# Swapping side chains on a minibinder for transmembrane protein 229B

The starting design is an 80-residue minibinder that lays two helices against a mostly helical surface of transmembrane protein 229B from teleost fish.

Target sequence: MDARKLNVRRVRGSNEQGTGVEDEAAAESSHPLSSLARLYMYALHGCLCEVAFTAVWDWCRTQDRRLAGHSSLWALPMYATAIYLMESLRAMLLAQHHSLPVRLTAYTMFIYLWEFSWGVGLRLLGACPWDYSDHRYNLGGLVTLEYAVPWAVAAFIAEQHVIRNTLRIRLLN

Starting binder: QSKEEEKEEKLEKVFEAYFRSLLIQFEIILAAAVLFFLYQDDDSDPEDIEEVEELLDELFDEFVEAMEELDEAFDEYEAS

Co-folded model of the target and the binder:
Amino acid sequence: MDARKLNVRRVRGSNEQGTGVEDEAAAESSHPLSSLARLYMYALHGCLCEVAFTAVWDWCRTQDRRLAGHSSLWALPMYATAIYLMESLRAMLLAQHHSLPVRLTAYTMFIYLWEFSWGVGLRLLGACPWDYSDHRYNLGGLVTLEYAVPWAVAAFIAEQHVIRNTLRIRLLN
Amino acid sequence: QSKEEEKEEKLEKVFEAYFRSLLIQFEIILAAAVLFFLYQDDDSDPEDIEEVEELLDELFDEFVEAMEELDEAFDEYEAS
Repeated sequence: MDARKLNVRRVRGSNEQGTGVEDEAAAESSHPLSSLARLYMYALHGCLCEVAFTAVWDWCRTQDRRLAGHSSLWALPMYATAIYLMESLRAMLLAQHHSLPVRLTAYTMFIYLWEFSWGVGLRLLGACPWDYSDHRYNLGGLVTLEYAVPWAVAAFIAEQHVIRNTLRIRLLN
Repeated sequence: QSKEEEKEEKLEKVFEAYFRSLLIQFEIILAAAVLFFLYQDDDSDPEDIEEVEELLDELFDEFVEAMEELDEAFDEYEAS
């Protein structure tokens, strides 16, 4: 008893002619990653980069060839939320046509604010896993100006690779 | 059938470009960690700092090229 549906299908015989029809159909059959999926990817990416960075840092300082980097489980929500908020910051800065140096400066300032905010909160819980008190230009042990270059590199990677490619990923329905 | 094989080949190029870009990203992170150490170490040789700075510049250039290749691979796959 589905004869009415069969009759309607003949009207769509022009699907072969237009690339616009294929593009429209492809767009309808796919969707971007959910916010939760992106947060998951950002958490793992940030934590992995921290382990890699600390492994090399420790190797340079102590000649420890085990390359045993370190991180904290608190790094997962810290990186996930930071990079997620940078999605909006990136969109705004690019829409306003700011140059790369301006954008990297903005990201680095945001990262410092984010690190300081998490550091205060975690210190109040007795759970802050880092302490920069041994660095010359630290503030309360929670942030340090010596990290400006590493944070600028991280911001570049986040803007140009991590966020850009994550937003481009499409899942089929 | 040739259309499906062509689409699969374009998808493989996306994966290849993505993994190349990921490798360069990790090289940048490692170089940045070395440079951060050298900036803080009072005994650092200025020549070593310059060498790592030059390496990092080269890696940034390679990274930009890799991202352009990845964008092209994505565009070709999405168009197919």

The first helix brings binder F26, I29, A33, F36 and F37 against a largely nonpolar stretch that includes target A52, F53, V56 and W57. The second rests on target V153, F156 and H161, and its acidic D71, D75 and E78 pair with target R168. All structures and outcomes here are computed, not measured, with each effect drawn from a predicted model of the interface.

## Trial 1: Y18W/D75Q/E78Q

Q: Binder Y18 leans on target H161, while binder D75 and E78 form salt bridges to target R168. What does Y18W/D75Q/E78Q do?

A: Predicted affinity is lower, and the binder cannot be placed reliably. Lost charge pairing or the bulkier ring could be responsible, but the swaps cannot be separated.

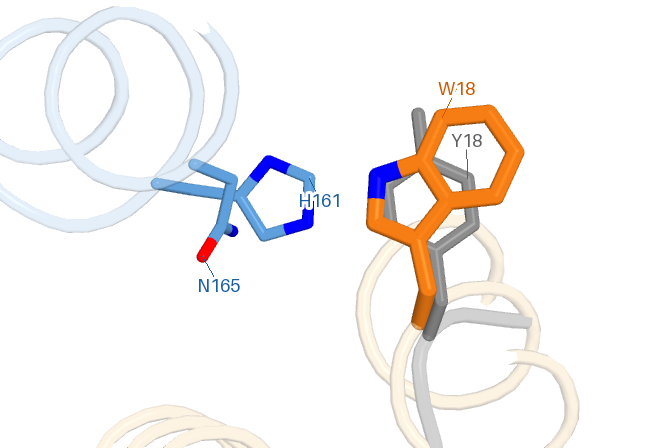
Y18W, laid onto the earlier pose near target H161 and N165, with the old side chain gray, the new one orange and target residues blue. The close-ups each come from a single predicted structure, whose polar contacts are dashed; the discussion ignores those that don't recur across predictions.

## Trial 2: L30R

Q: Binder L30 lies against target V56. How does L30R fare?

A: It is computed to be unfavorable, leaving the binding position uncertain. A charged group is probably a poor partner for valine's hydrocarbon surface.

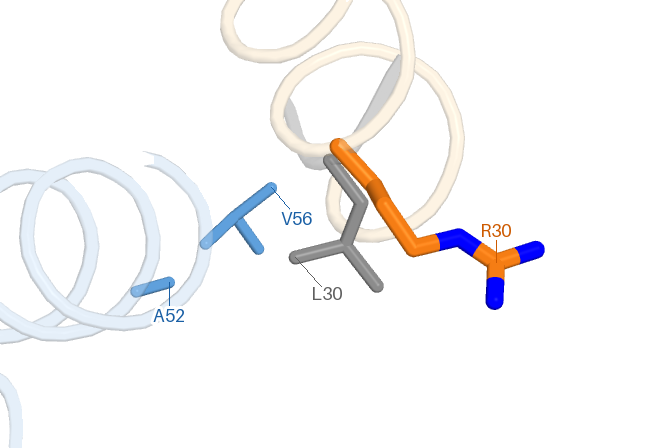
L30R beside target A52 and V56.

## Trial 3: F36Q

Q: Binder F36 touches target F53, W57, E146, Y147 and P150. What follows from F36Q?

A: Predicted affinity is much higher, and this becomes the best design so far. Glutamine keeps the contacts with the target's aromatic rings and proline, and adds a hydrogen bond to the backbone of target E146. Its amide likely satisfies a polar group that phenylalanine could only cover.

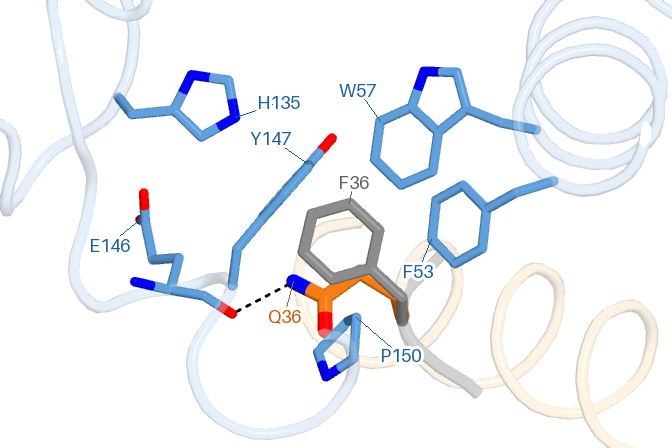
F36Q among target F53, W57, E146, Y147 and P150.

## Trial 4: D71Q

Q: Binder D71 forms salt bridges with target R164 and R168. What is the effect of D71Q?

A: The swap is expected to reduce affinity sharply. Glutamine touches target R164 and hydrogen-bonds to target N165 and R168, but in this design those neutral contacts apparently cannot replace the charge pairing.

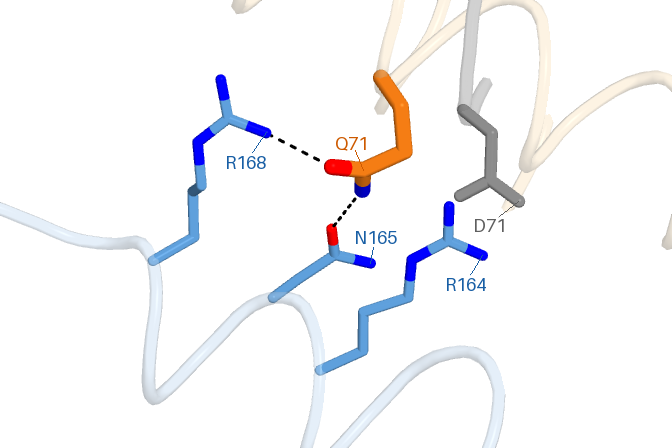
D71Q with target R164, N165 and R168.

## Trial 5: F37Y

Q: Binder F37 rests against target W57, C60 and R61. How does F37Y compare?

A: Predicted affinity is about the same, and the swap is not kept. Tyrosine meets the same residues, and its hydroxyl seems to add little.

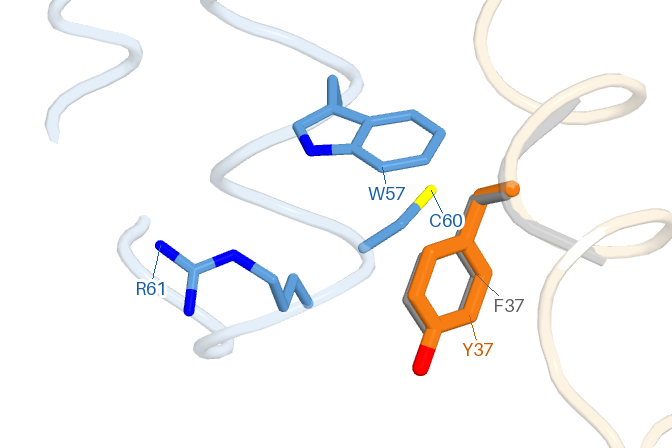
F37Y beside target W57, C60 and R61.

## Trial 6: Y18K

Q: The ring of binder Y18 contacts target H161. What happens with Y18K?

A: The predicted effect is neutral, so tyrosine stays. Lysine hydrogen-bonds to target H161, as does binder Q25, perhaps offsetting the lost ring contact.

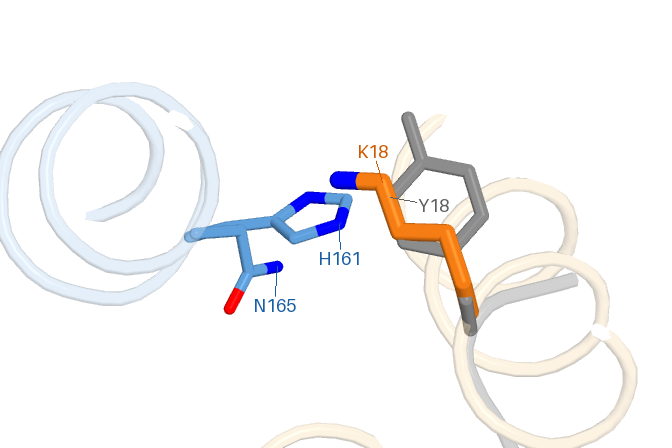
Y18K near target H161 and N165.

## Trial 7: Q36R

Q: Binder Q36 sits among target F53, W57, Y147 and P150 and bonds to the backbone of target E146. What does Q36R bring?

A: The predicted effect is strongly negative, and no dependable arrangement emerges. Despite the nearby glutamate, arginine may be too long, or too costly to strip of water among these rings.

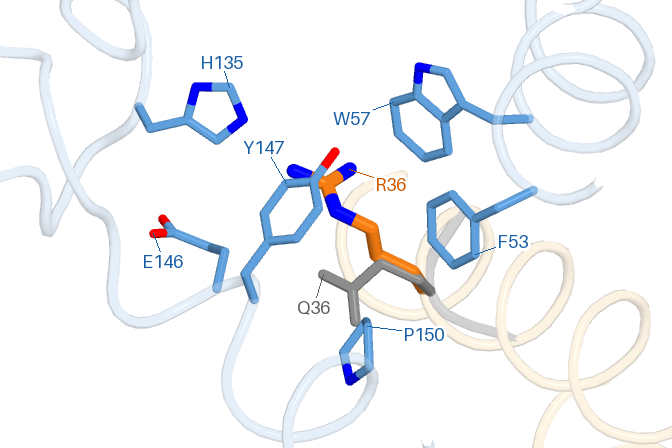
Q36R among target F53, W57, E146, Y147 and P150.

## Trial 8: A32W

Q: Binder A32 only grazes target F53. How does A32W turn out?

A: It is computed to be highly unfavorable, with the binder's placement in doubt. A light contact need not mean spare room, and tryptophan probably crowds the target.

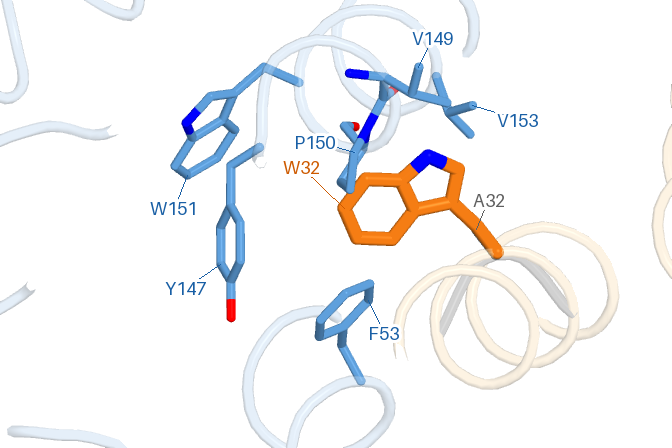
A32W, laid onto the earlier pose near target F53, V149, P150 and V153.

## Trial 9: A33L/Q40R/F63M

Q: Binder A33 meets target F53 and V56, binder Q40 touches target W57 and hydrogen-bonds to target H135, and binder F63 lies on target F156 and H161. What comes of A33L/Q40R/F63M?

A: Predicted affinity is far lower, and the modelled complex is unreliable. Crowding by leucine, the added charge or the missing ring could each contribute, but none is tested alone.

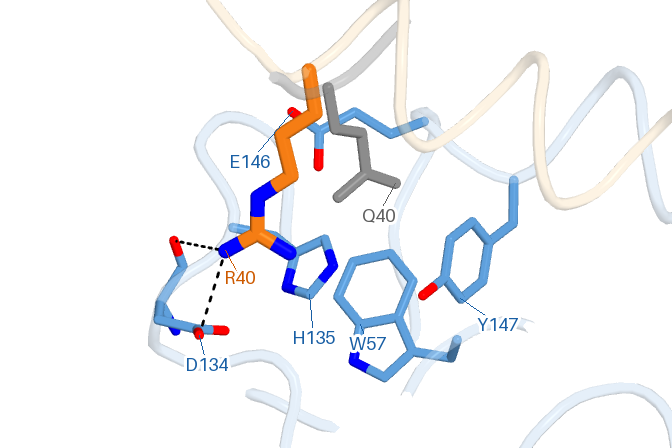
Q40R near target W57, H135 and E146.

## Trial 10: D71T

Q: Binder D71 pairs with target R164 and R168. What does D71T change?

A: It is expected to reduce affinity. Threonine makes a hydrogen bond to target R164 but loses the salt bridges, again suggesting that the charge matters in this design.

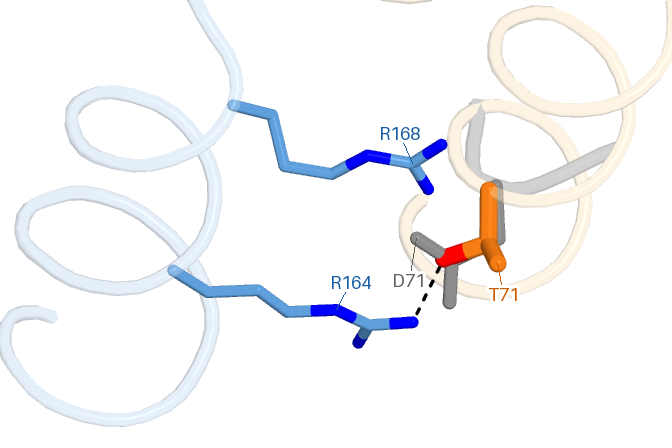
D71T with target R164 and R168.

## Trial 11: M67N

Q: Binder M67 lies against target Q160. What is the result of M67N?

A: The predicted effect is positive, and M67N joins F36Q in the best design so far. Asparagine touches target H161 and hydrogen-bonds to target N165 and the backbone of target Q160. A short amide plausibly suits this polar patch better than methionine does.

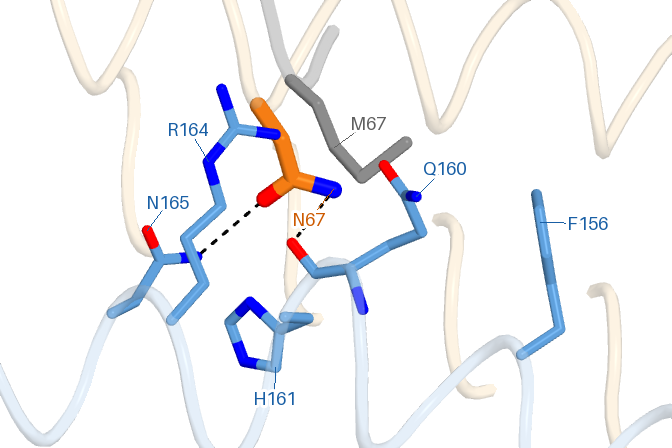
M67N near target Q160, H161 and N165.

## Trial 12: I29R

Q: Binder I29 nestles among target C49, A52, F53 and I157. How does I29R fare?

A: Predicted affinity is much lower, and the model finds no convincing fit. The swap likely buries a charge in a nonpolar pocket with nothing to balance it.

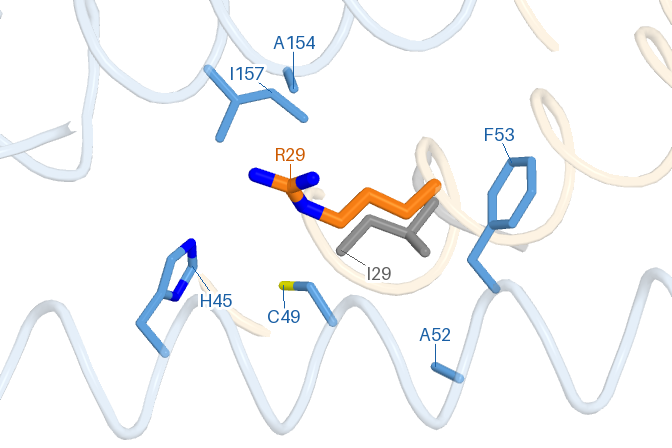
I29R among target C49, A52, F53 and I157.

## Trial 13: F37Y

Q: Binder F37 still contacts target W57, C60 and R61. What does F37Y do with M67N in place?

A: Predicted affinity hardly moves, and the swap is set aside. Tyrosine keeps target C60 and R61 but loses W57, a contact that appears dispensable at this position.

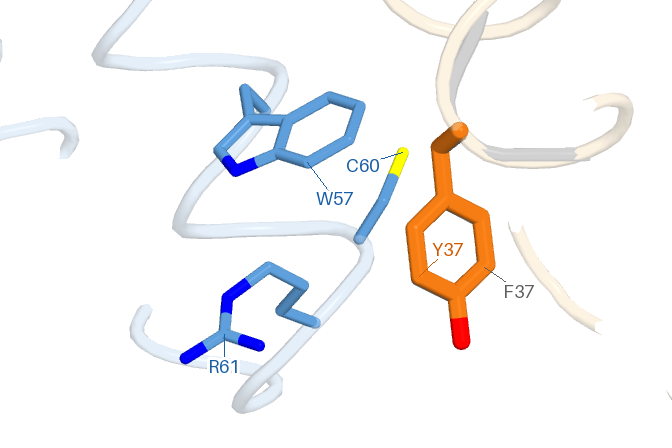
F37Y beside target W57, C60 and R61.

## Trial 14: D71Q

Q: Binder D71 still bridges target R164 and R168. What does D71Q do with M67N in place?

A: This time it is computed to be neutral, and it is not kept. Glutamine makes the same contacts as in trial 4, but binder E68 now pairs with target R164, and binder N67 trades its backbone bond for one to target H161. Only M67N separates the two trials, so the polar network around it may make up for the lost charge.

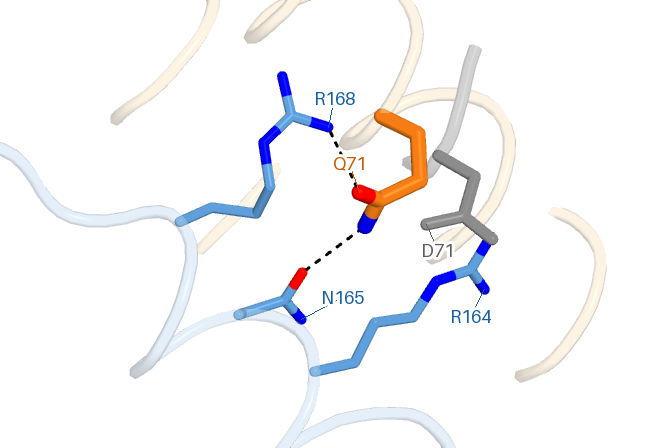
D71Q with target R164, N165 and R168.

## Trial 15: K3R

Q: Binder K3 has no lasting contact with the target. What follows from K3R?

A: Predicted affinity is essentially unchanged, and lysine stays. Arginine carries the same charge and likewise finds no steady partner.

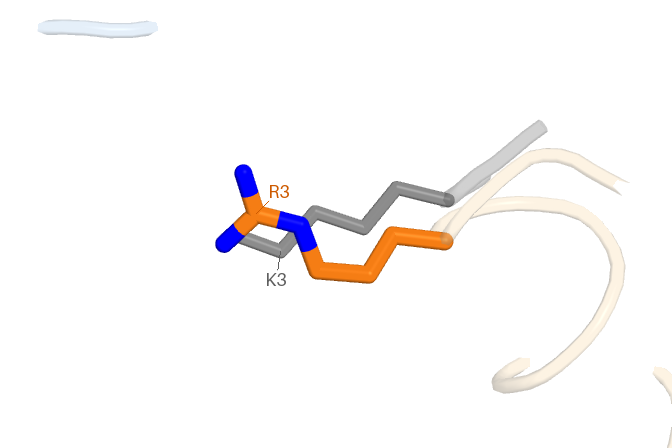
K3R, with no target residue close enough to be drawn.

## Trial 16: F37N

Q: Binder F37 sets its ring against target W57, C60 and R61. What happens with F37N?

A: The predicted effect is negligible, and the swap is not adopted. Asparagine reaches the same residues, which suggests that a ring is not required here.

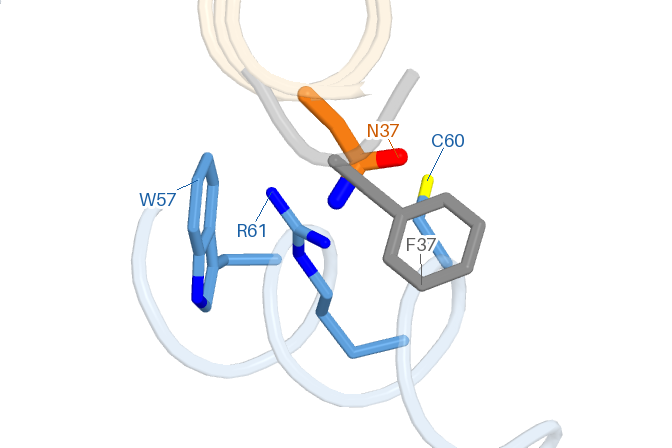
F37N beside target W57, C60 and R61.

## Trial 17: F26D

Q: Binder F26 leans on target L48. How does F26D compare?

A: It is computed to be unfavorable. Aspartate only brushes target H45 and C49, and the binder shifts, losing the contacts of its Y18 and S21 with target H161 while its F15 meets target I169 and L171. The ring probably helps hold the first helix in place.

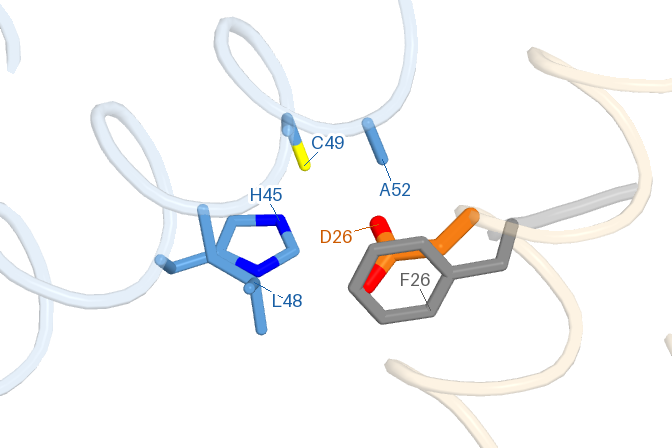
F26D near target H45, L48, C49 and A52.

## Trial 18: S21A/F37Y/D71Q

Q: Binder S21 hydrogen-bonds to target H161, binder F37 touches target W57, C60 and R61, and binder D71 pairs with target R164 and R168. What does S21A/F37Y/D71Q do?

A: The combination is expected to enhance affinity and is carried forward. Alanine makes only faint contact with target H161, tyrosine keeps the old ring's partners, and the network of trial 14 returns around glutamine. F37Y and D71Q are each neutral alone on this design, but S21A is never isolated, so the gain could come from it or from the combination. The contacts do not settle which.

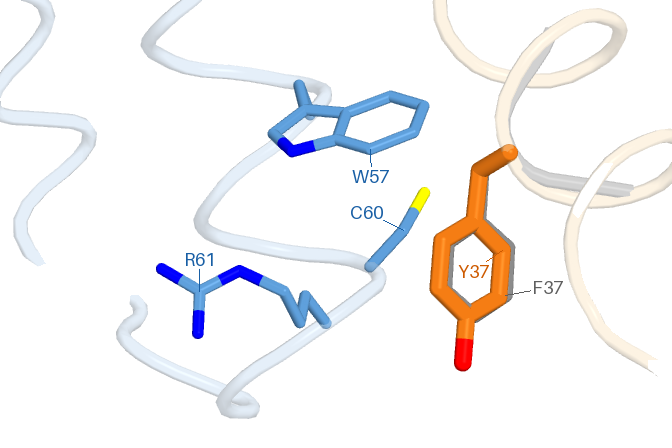
F37Y beside target W57, C60 and R61.

## The final design

The best design overall carries S21A/F36Q/F37Y/M67N/D71Q. Its interface is modelled with confidence, and its predicted affinity is far higher than that of the starting design.

Final binder: QSKEEEKEEKLEKVFEAYFRALLIQFEIILAAAVLQYLYQDDDSDPEDIEEVEELLDELFDEFVEANEELQEAFDEYEAS

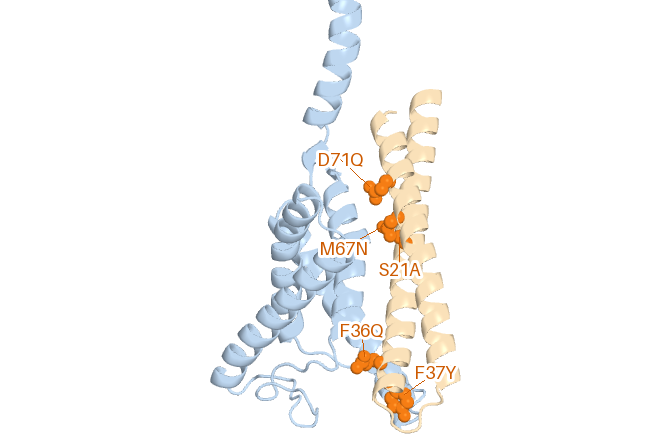
The final complex, with the target pale blue, the binder pale orange and the side chains that differ from the start as orange spheres.

## What this target wants from a binder

The predictions favor a nonpolar center, with binder F26, I29 and L30 against target C49, A52, F53, V56 and I157, and a small residue at binder position 32. Binder A33, F60 and F63 also line this surface, though none is varied alone.

At the borders, they favor neutral amides: glutamine at binder position 36, reaching the backbone of target E146, and asparagine at 67, beside target H161 and N165. Target R164 and R168 pair with binder E68, D75 and E78. Binder position 71 prefers aspartate while M67 is present, but accepts glutamine alongside N67. Binder position 37 tolerates phenylalanine, tyrosine or asparagine, and 18 tolerates lysine.

The swaps to avoid, on these predictions, are arginine at binder positions 29, 30 or 36, aspartate at 26 and tryptophan at 32.